The target is a MutS-like N-terminal domain-containing DNA mismatch repair protein from Bacteroidota, and the sequence used here may be a single domain of it.

Target sequence: MKKNPINKEHYKSFRTIRNKYPGAVVLLKLAGDYTAFGDHAAIIHRLTGHCLSTLPGIGTICSFSFAETDSILHKLVKAGHKVALCEPLEKL

The binder is a 122-residue nanobody (VHH), numbered sequentially along its chain rather than by an antibody scheme.

Starting design: QVQLQESGGGLVQPGGSLRLSCSASGSFSRIYLMGWYRQALGKQRELVANIFSSGSAFYIDSVKGRFTISRDNAKNMVYLQMNSLKPEDTAVYFCNAYEIPGAPAVVLDQYWGQGTQVTVSS

Here is the predicted structure of the unmutated complex.
């Protein structure tokens, strides 16, 4: 499975959701993957070893397939994090 | 809101077995993750096992090979089969659940049961 392209609209969705749900690690559902941004991506990397990427105009991200979601959520909840599972906001 | 009710605790000798059950009821969309935590006297609550709606199960190292978590998604039940019990397993066991609300942006809300005592006497 290839990752879907991450764009600026997805980053805007992350920021909107982050503001609405302070204190939750935001996982944005994008086709077959979840994507975390910025400091939330760093949390995923720290807990799971999943690789970080850096995208121009967006910054740090971490993406993982739906097949890995249960394992990653287990680690997040074991560490005491709140989690927001979110779809991208439409029509920005 | 999710209400959780545990059952199946009790007193057992070392090497014995118990099966814990937990039912989820109330007004909710979907329970994504269910699990068991335990708290021994004077200690912090610790995760024992989690199971996702997919059937994926995760255990802490100290119970691997002895405990089995399972769930019935249609009945919103979770079970913990505890075999080869040791005195170290003595604790109050709490059922735990995370709901996924039906909204497009959802925060996993955590719910707890009242707990059921498991005592393994040596």
């Amino acid at each position: 499975m290839k990752k879907n392209p991450i764009n600026k609209e997805h980053y805007k969705s992350f920021r909107t959701i982050r503001n609405k749900y302070p204190g939750a690690v935001v996982l944005l559902k994008l086709a077959g993957d979840y994507t975390a941004f910025g400091d939330h991506a760093a949390i995923i990397h720290r807990l799971t070893g999943h690789c970080l990427s850096t995208l121009p105009g967006i910054g740090t991200i971490c993406s993982f397939s739906f097949a890995e979601t249960d394992s990653i959520l287990h680690k997040l909840v074991k560490a005491g994090h709140k989690v927001a599972l979110c779809e991208p906001l439409e029509k920005l | 809101q999710v209400q959780l009710q545990e059952s199946g605790g009790g007193l057992v000798q070392p090497g014995g077995s118990l099966r814990l059950s937990c039912s989820a009821s109330g007004s909710f969309s979907r329970i994504y993750l269910m699990g068991w935590y335990r708290q021994a006297l004077g200690k912090q609550r610790e995760l024992v096992a989690n199971i996702f709606s997919s059937g994926s199960a995760f255990y802490i190292d100290s119970v691997k090979g002895r405990f089995t978590i399972s769930r019935d998604n249609a009945k919103n039940m979770v079970y913990l089969q505890m075999n080869s019990l040791k005195p170290e397993d003595t604790a109050v066991y709490f059922c735990n659940a995370y709901e996924i609300p039906g909204a497009p942006a959802v925060v996993l809300d955590q719910y707890w049961g009242q707990g059921t005592q498991v005592t393994v006497s040596s």

The site on the target includes a helical face from Thr69 to Lys78, a strand from Val83 to Glu87, and nearby Ile17, Tyr21 and Ala24. Each design makes one mutation in the baseline, the best binder up to that point. All structures here are computed, so every effect on binding is a prediction rather than a measurement.

## Design 1: Phe52Trp

For the Phe52Trp variant, the interface is predicted to bind worse. In CDR2, Phe52 rests against the target's Asp70, Leu73 and His74, whereas the tryptophan variant finds no reliable placement. The larger ring may not fit this patch of helix.

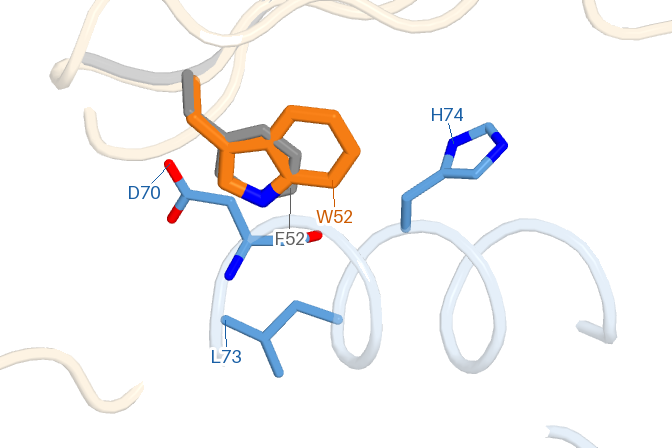
Phe52Trp laid onto the earlier pose, with the old side chain gray, the new one orange, and target Asp70, Leu73 and His74 blue. Only one of the repeated predictions is pictured each time, with dashes for its possible hydrogen bonds; the text counts only contacts that most of the models share.

## Design 2: Ser56Arg

Consider Ser56Arg, which tends to leave predicted binding alone. Ser56 in CDR2 only grazes the target's Asp70, and arginine brushes Ala67, Asp70 and Ser71 without settling against any of them. The baseline keeps serine.

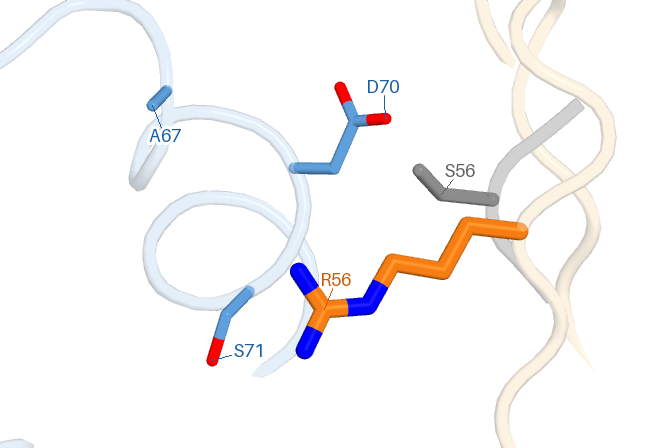
Ser56Arg beside target Ala67, Asp70 and Ser71.

## Design 3: Ser54Asn

Model output for Ser54Asn shows impaired binding. The CDR2 serine hydrogen-bonds to the target's Asp70, and with asparagine the binding pose becomes uncertain. An amide can also donate a hydrogen bond, but its longer reach may be awkward here.

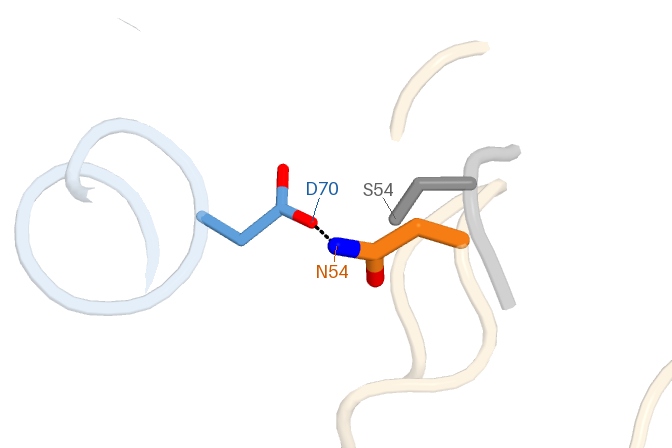
Ser54Asn beside target Asp70.

## Design 4: Leu108Pro

With Leu108Pro in place, the modeled binder appears to underperform the baseline. Leu108 in CDR3 meets the target's Val83 through both a backbone hydrogen bond and side-chain contact. The variant has no dependable pose, plausibly because proline lacks a backbone NH and disrupts strand pairing.

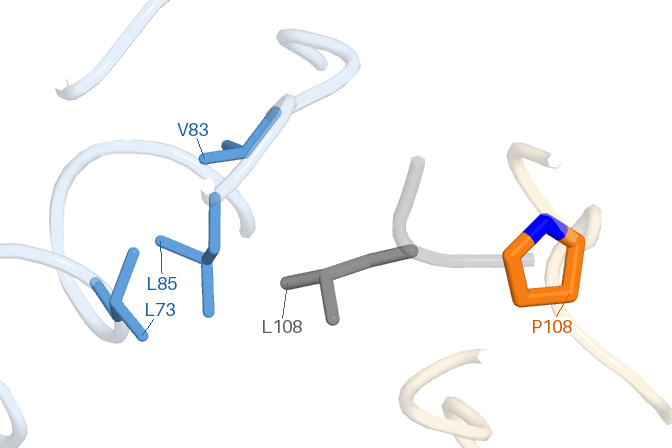
Leu108Pro laid onto the earlier pose, near target Leu73, Val83 and Leu85.

## Design 5: Val106Gly

The interaction made by the Val106Gly variant gains a great deal of predicted strength. This CDR3 position keeps its backbone hydrogen bond to the target's Leu85, while the binder's Ala105 loses contact with target Tyr21. These contacts do not explain the gain, though glycine may let the loop settle against the strand with less strain. This design becomes the baseline.

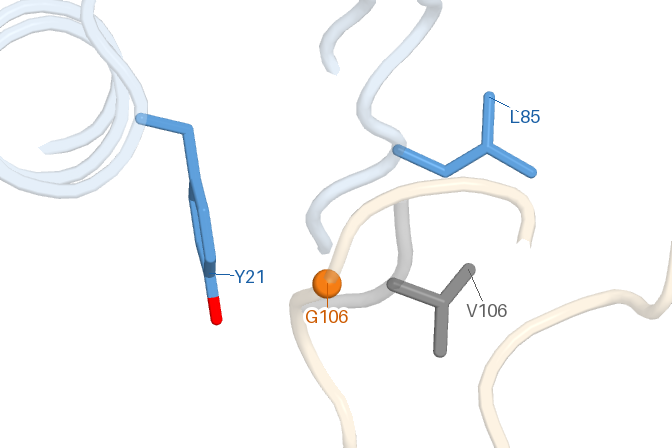
Val106Gly beside target Tyr21 and Leu85.

## Design 6: Gly106Pro

With Gly106Pro in place, the binder is expected to underperform the new baseline. The backbone bond to the target's Leu85 survives, but binder Ser56 no longer lies against target Asp70, nor binder Ala105 against target Cys86. Since glycine beats both valine and proline, this position probably benefits from flexibility or minimal bulk.

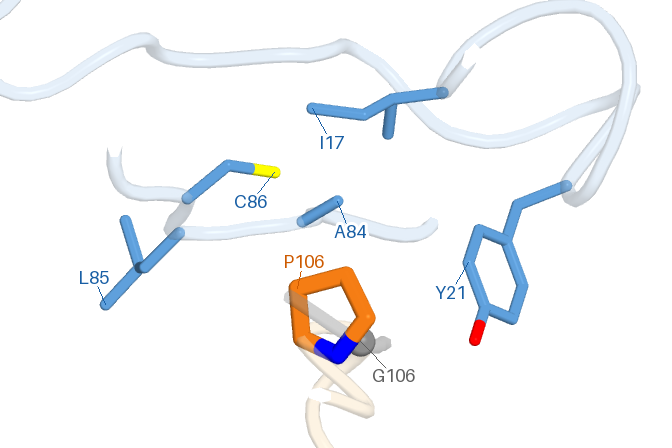
Gly106Pro among target Ile17, Tyr21, Ala84, Leu85 and Cys86.

## Design 7: Tyr32Met

For the Tyr32Met variant, computed binding is far worse. Tyr32 in CDR1 both hydrogen-bonds to the target's Asp70 and leans on Leu73. Methionine is hydrophobic but has neither ring nor hydroxyl, and the variant cannot be placed with confidence.

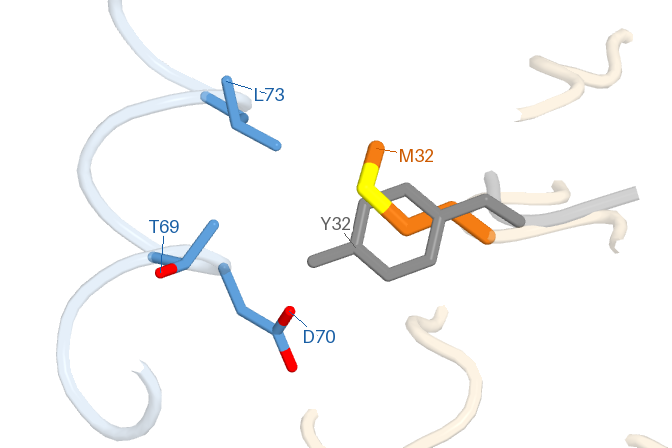
Tyr32Met beside target Thr69, Asp70 and Leu73.

## Design 8: Tyr32Gly

Consider Tyr32Gly, which sharply worsens predicted binding. Glycine removes the side chain that reaches the target's Asp70 and Leu73, and again no convincing pose emerges. Together, the two substitutions suggest that tyrosine's combination of ring and polar tip matters.

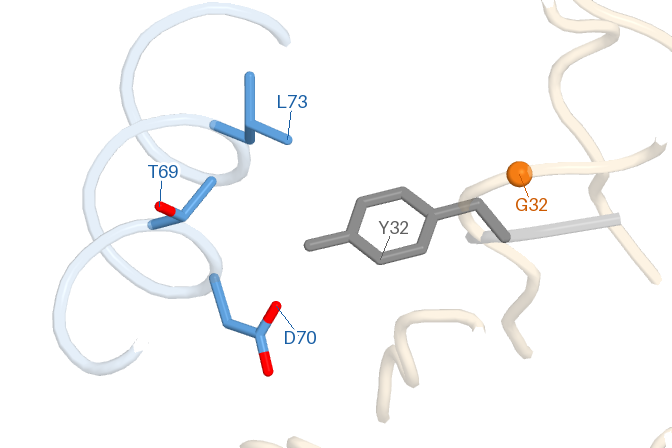
Tyr32Gly beside target Thr69, Asp70 and Leu73.

## Design 9: Asn50Met

Model output for Asn50Met shows severely impaired binding. In the current baseline, Asn50 of CDR2 hydrogen-bonds to the target's His74. Methionine leaves the pose unresolved, perhaps because it puts a longer, nonpolar chain where the histidine had a polar partner.

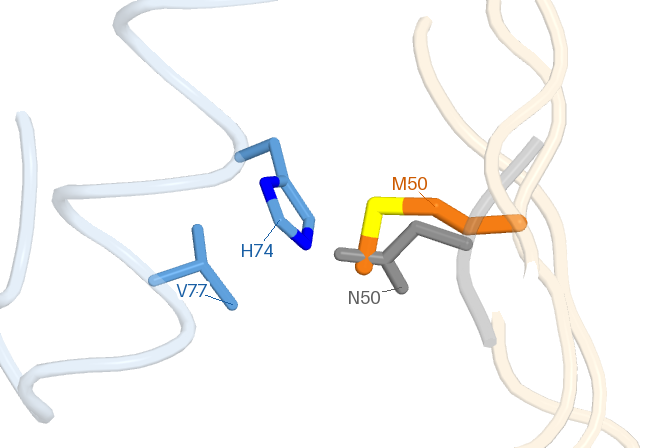
Asn50Met beside target His74 and Val77.

## Design 10: Leu33Tyr

With Leu33Tyr in place, the modeled binder appears to fall far below the baseline. Leu33 in CDR1 sits against the target's Val77, which tyrosine only skims despite its size. A long, rigid aromatic side chain may be hard to accommodate here.

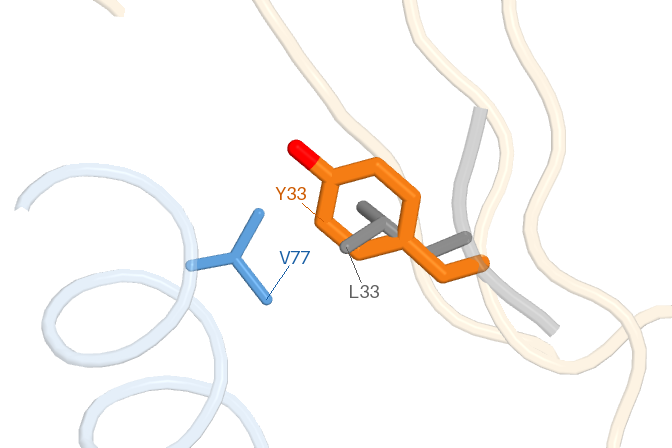
Leu33Tyr beside target Val77.

## Design 11: Tyr98His

The interaction made by the Tyr98His variant gains predicted strength over the baseline. Both rings at this CDR3 position contact the target's Val77, so no new partner accounts for the improvement. The smaller imidazole may simply fit more comfortably. His98 joins Gly106 in the baseline.

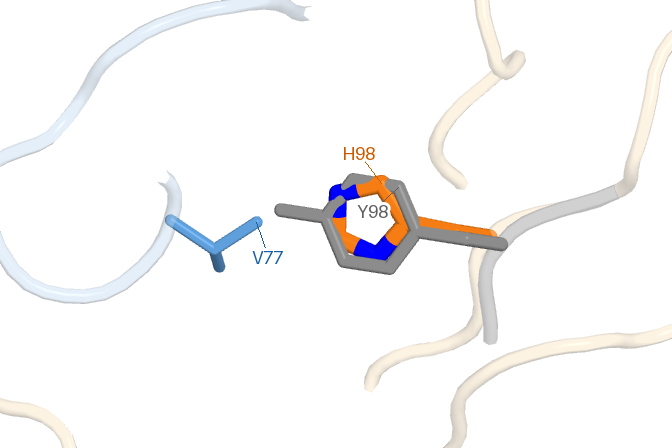
Tyr98His beside target Val77.

## Design 12: Ala105Val

With Ala105Val in place, the binder is predicted to underperform the baseline. Ala105 in CDR3 now nestles against the target's Ile17 and Cys86, and valine keeps both while adding Tyr21. The extra contact does not pay off, possibly because the branched side chain crowds the loop.

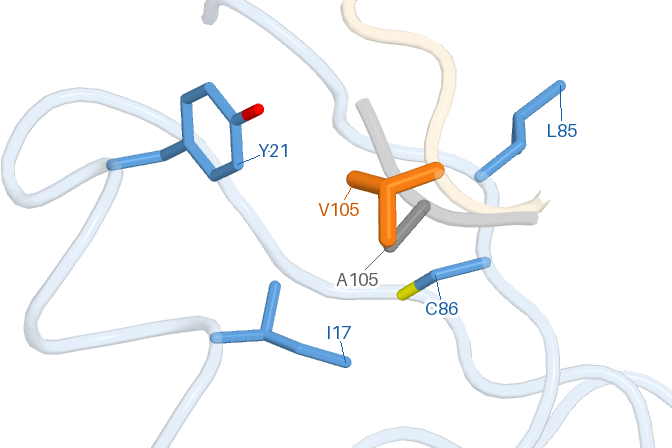
Ala105Val among target Ile17, Tyr21, Leu85 and Cys86.

## Design 13: Ser56Arg

For the Ser56Arg variant of the current baseline, modeled binding is about the same. Ser56 now touches and hydrogen-bonds to the target's Asp70, while arginine makes only glancing contact with Ala67, Asp70 and Ser71. Its positive charge near the aspartate might offset the lost bond. Serine stays.

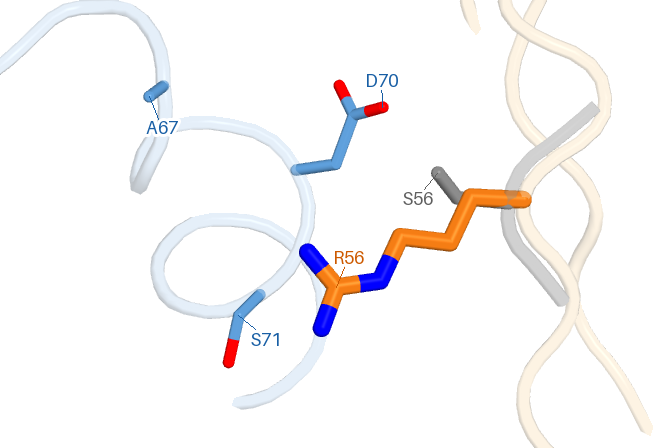
Ser56Arg near target Ala67, Asp70 and Ser71.

## Design 14: Pro101Ser

Consider Pro101Ser, which tends to worsen predicted binding. Pro101 in CDR3 lightly touches the target's Leu85, and serine holds no lasting contact, although binder Leu108 gains one with target Val83. With so little direct contact at stake, proline's value may lie in shaping the loop.

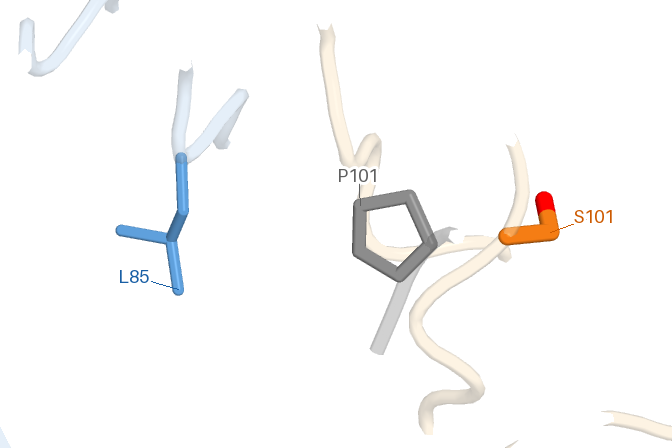
Pro101Ser near target Leu85.

## Design 15: Phe58Thr

Model output for Phe58Thr shows greatly impaired binding. Phe58 in CDR2 covers the target's Asp70, Ser71 and His74, and threonine stays in touch with none of them.

Other contacts shift as well. Binder Tyr32 trades its hydrogen bond to target Asp70 for simple contact, and binder Leu33 moves from target Val77 to His74. Binder Phe52 picks up target Ser71, while framework Leu47 loses target Lys78. The ring therefore seems to help position the whole binder on the helix.

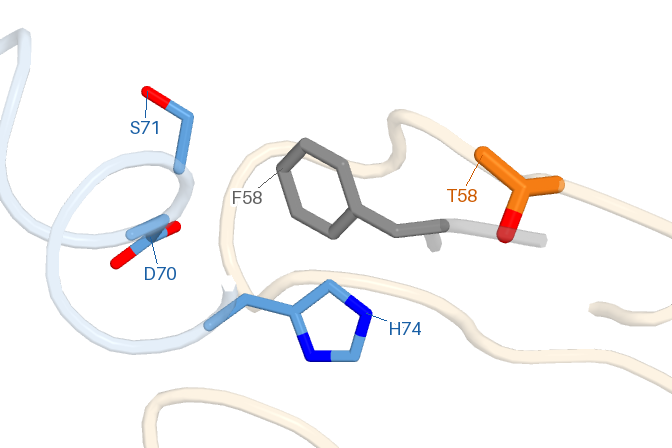
Phe58Thr beside target Asp70, Ser71 and His74.

## Design 16: Leu33Ile

With Leu33Ile in place, the modeled binder appears to outbind the baseline. Isoleucine touches the target's Val77 more lightly than leucine does, so direct contact does not explain the gain. Tyrosine also loosens that contact yet fares far worse, which suggests that a compact, branched shape is what suits this spot. Ile33 is carried forward with His98 and Gly106.

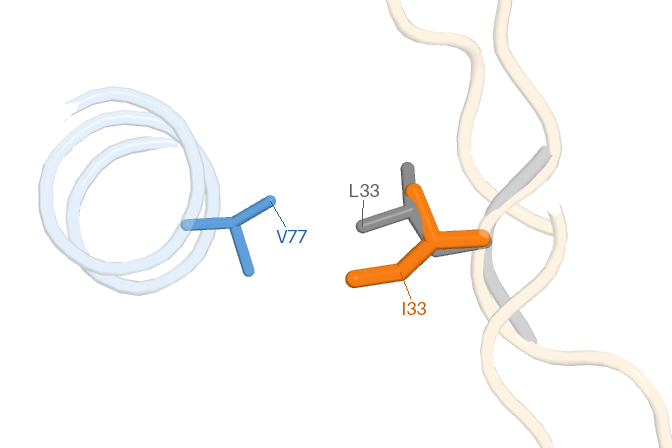
Leu33Ile beside target Val77.

## Design 17: Ser56Arg

The interaction made by the Ser56Arg variant keeps roughly the predicted strength of this updated baseline. Serine's hydrogen bond and close contact with the target's Asp70 again give way to faint contacts with Ala67, Asp70 and Ser71. The position seems to accept either residue, and serine is retained.

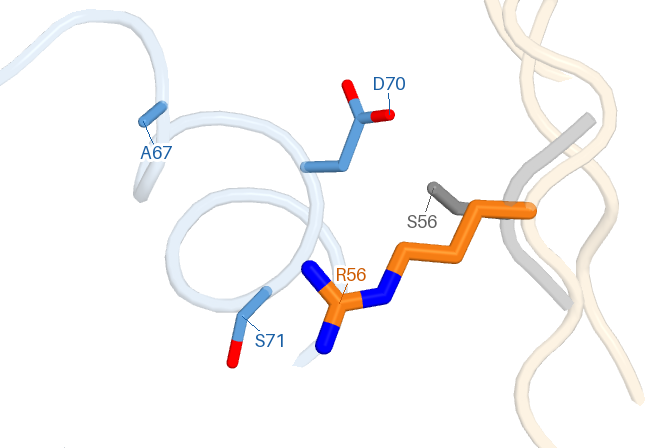
Ser56Arg with target Ala67, Asp70 and Ser71.

## Design 18: Phe52Glu

With Phe52Glu in place, the binder is expected to underperform the baseline by a wide margin. The ring that spans the target's Asp70, Leu73 and His74 is gone, and no trustworthy pose remains. Glutamate offers little to the leucine and probably repels the aspartate. As tryptophan also falls short, both size and chemistry seem to count.

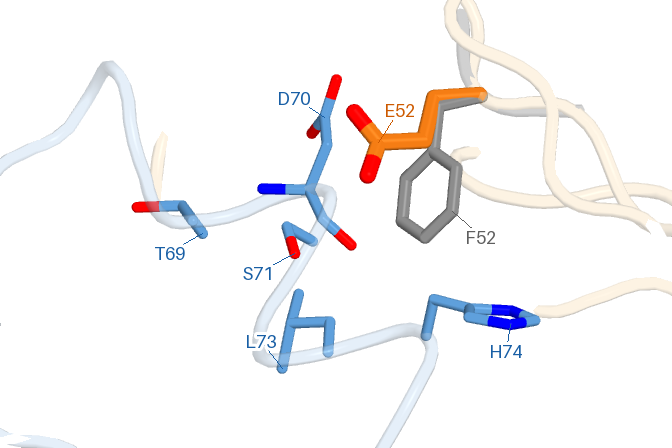
Phe52Glu laid onto the earlier pose, near target Thr69, Asp70, Ser71, Leu73 and His74.

## The final design and what the target favors

The best binder overall is design 16, which carries Leu33Ile, Tyr98His and Val106Gly. It is predicted to bind far better than the starting design, with a confidently modeled interface.

Final sequence: QVQLQESGGGLVQPGGSLRLSCSASGSFSRIYIMGWYRQALGKQRELVANIFSSGSAFYIDSVKGRFTISRDNAKNMVYLQMNSLKPEDTAVYFCNAHEIPGAPAGVLDQYWGQGTQVTVSS

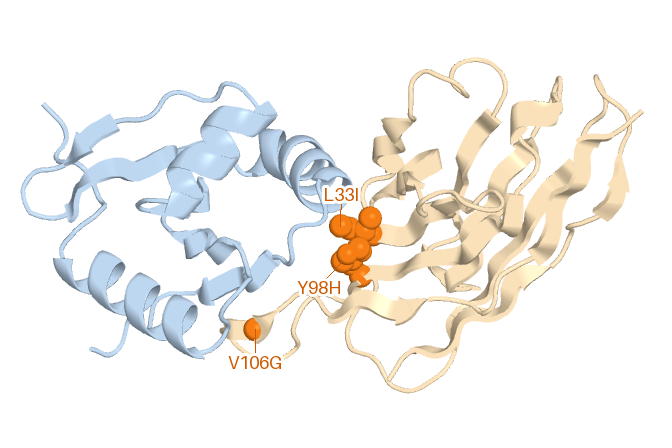
The whole final complex, with the target pale blue, the binder pale orange, and side chains that differ from the start as orange spheres.

On the target helix, the predictions favor aromatic rings backed by short polar side chains. The binder's Phe52 and Phe58 cover the surface around target Asp70 and His74. Binder Tyr32 and Ser54 hydrogen-bond to that aspartate, as does the more replaceable Ser56, and binder Asn50 bonds to the histidine. Near target Val77, compact residues are favored, with isoleucine at binder position 33 and histidine at 98. Framework Leu47 adds contact with target Lys78.

Along the target strand, the predictions favor backbone pairing, with the binder's Pro104, Gly106 and Leu108 bonding to Glu87, Leu85 and Val83, respectively. This stretch does best with glycine at 106, a small alanine at 105 and proline retained at 101. Hydrophobic contacts flank it, as binder Ile100 and Leu108 meet target Leu85 and binder Val107 meets target Tyr21.

In the binder, the predictions argue against removing the rings at 32, 52 or 58, placing an acid at 52, swapping Asn50 for a nonpolar chain, or putting proline at 106 or 108. They also disfavor added bulk at 33, 52, 54 and 105. None of the three retained mutations gives its residue a new target partner, so fit appears to matter more here than extra contact.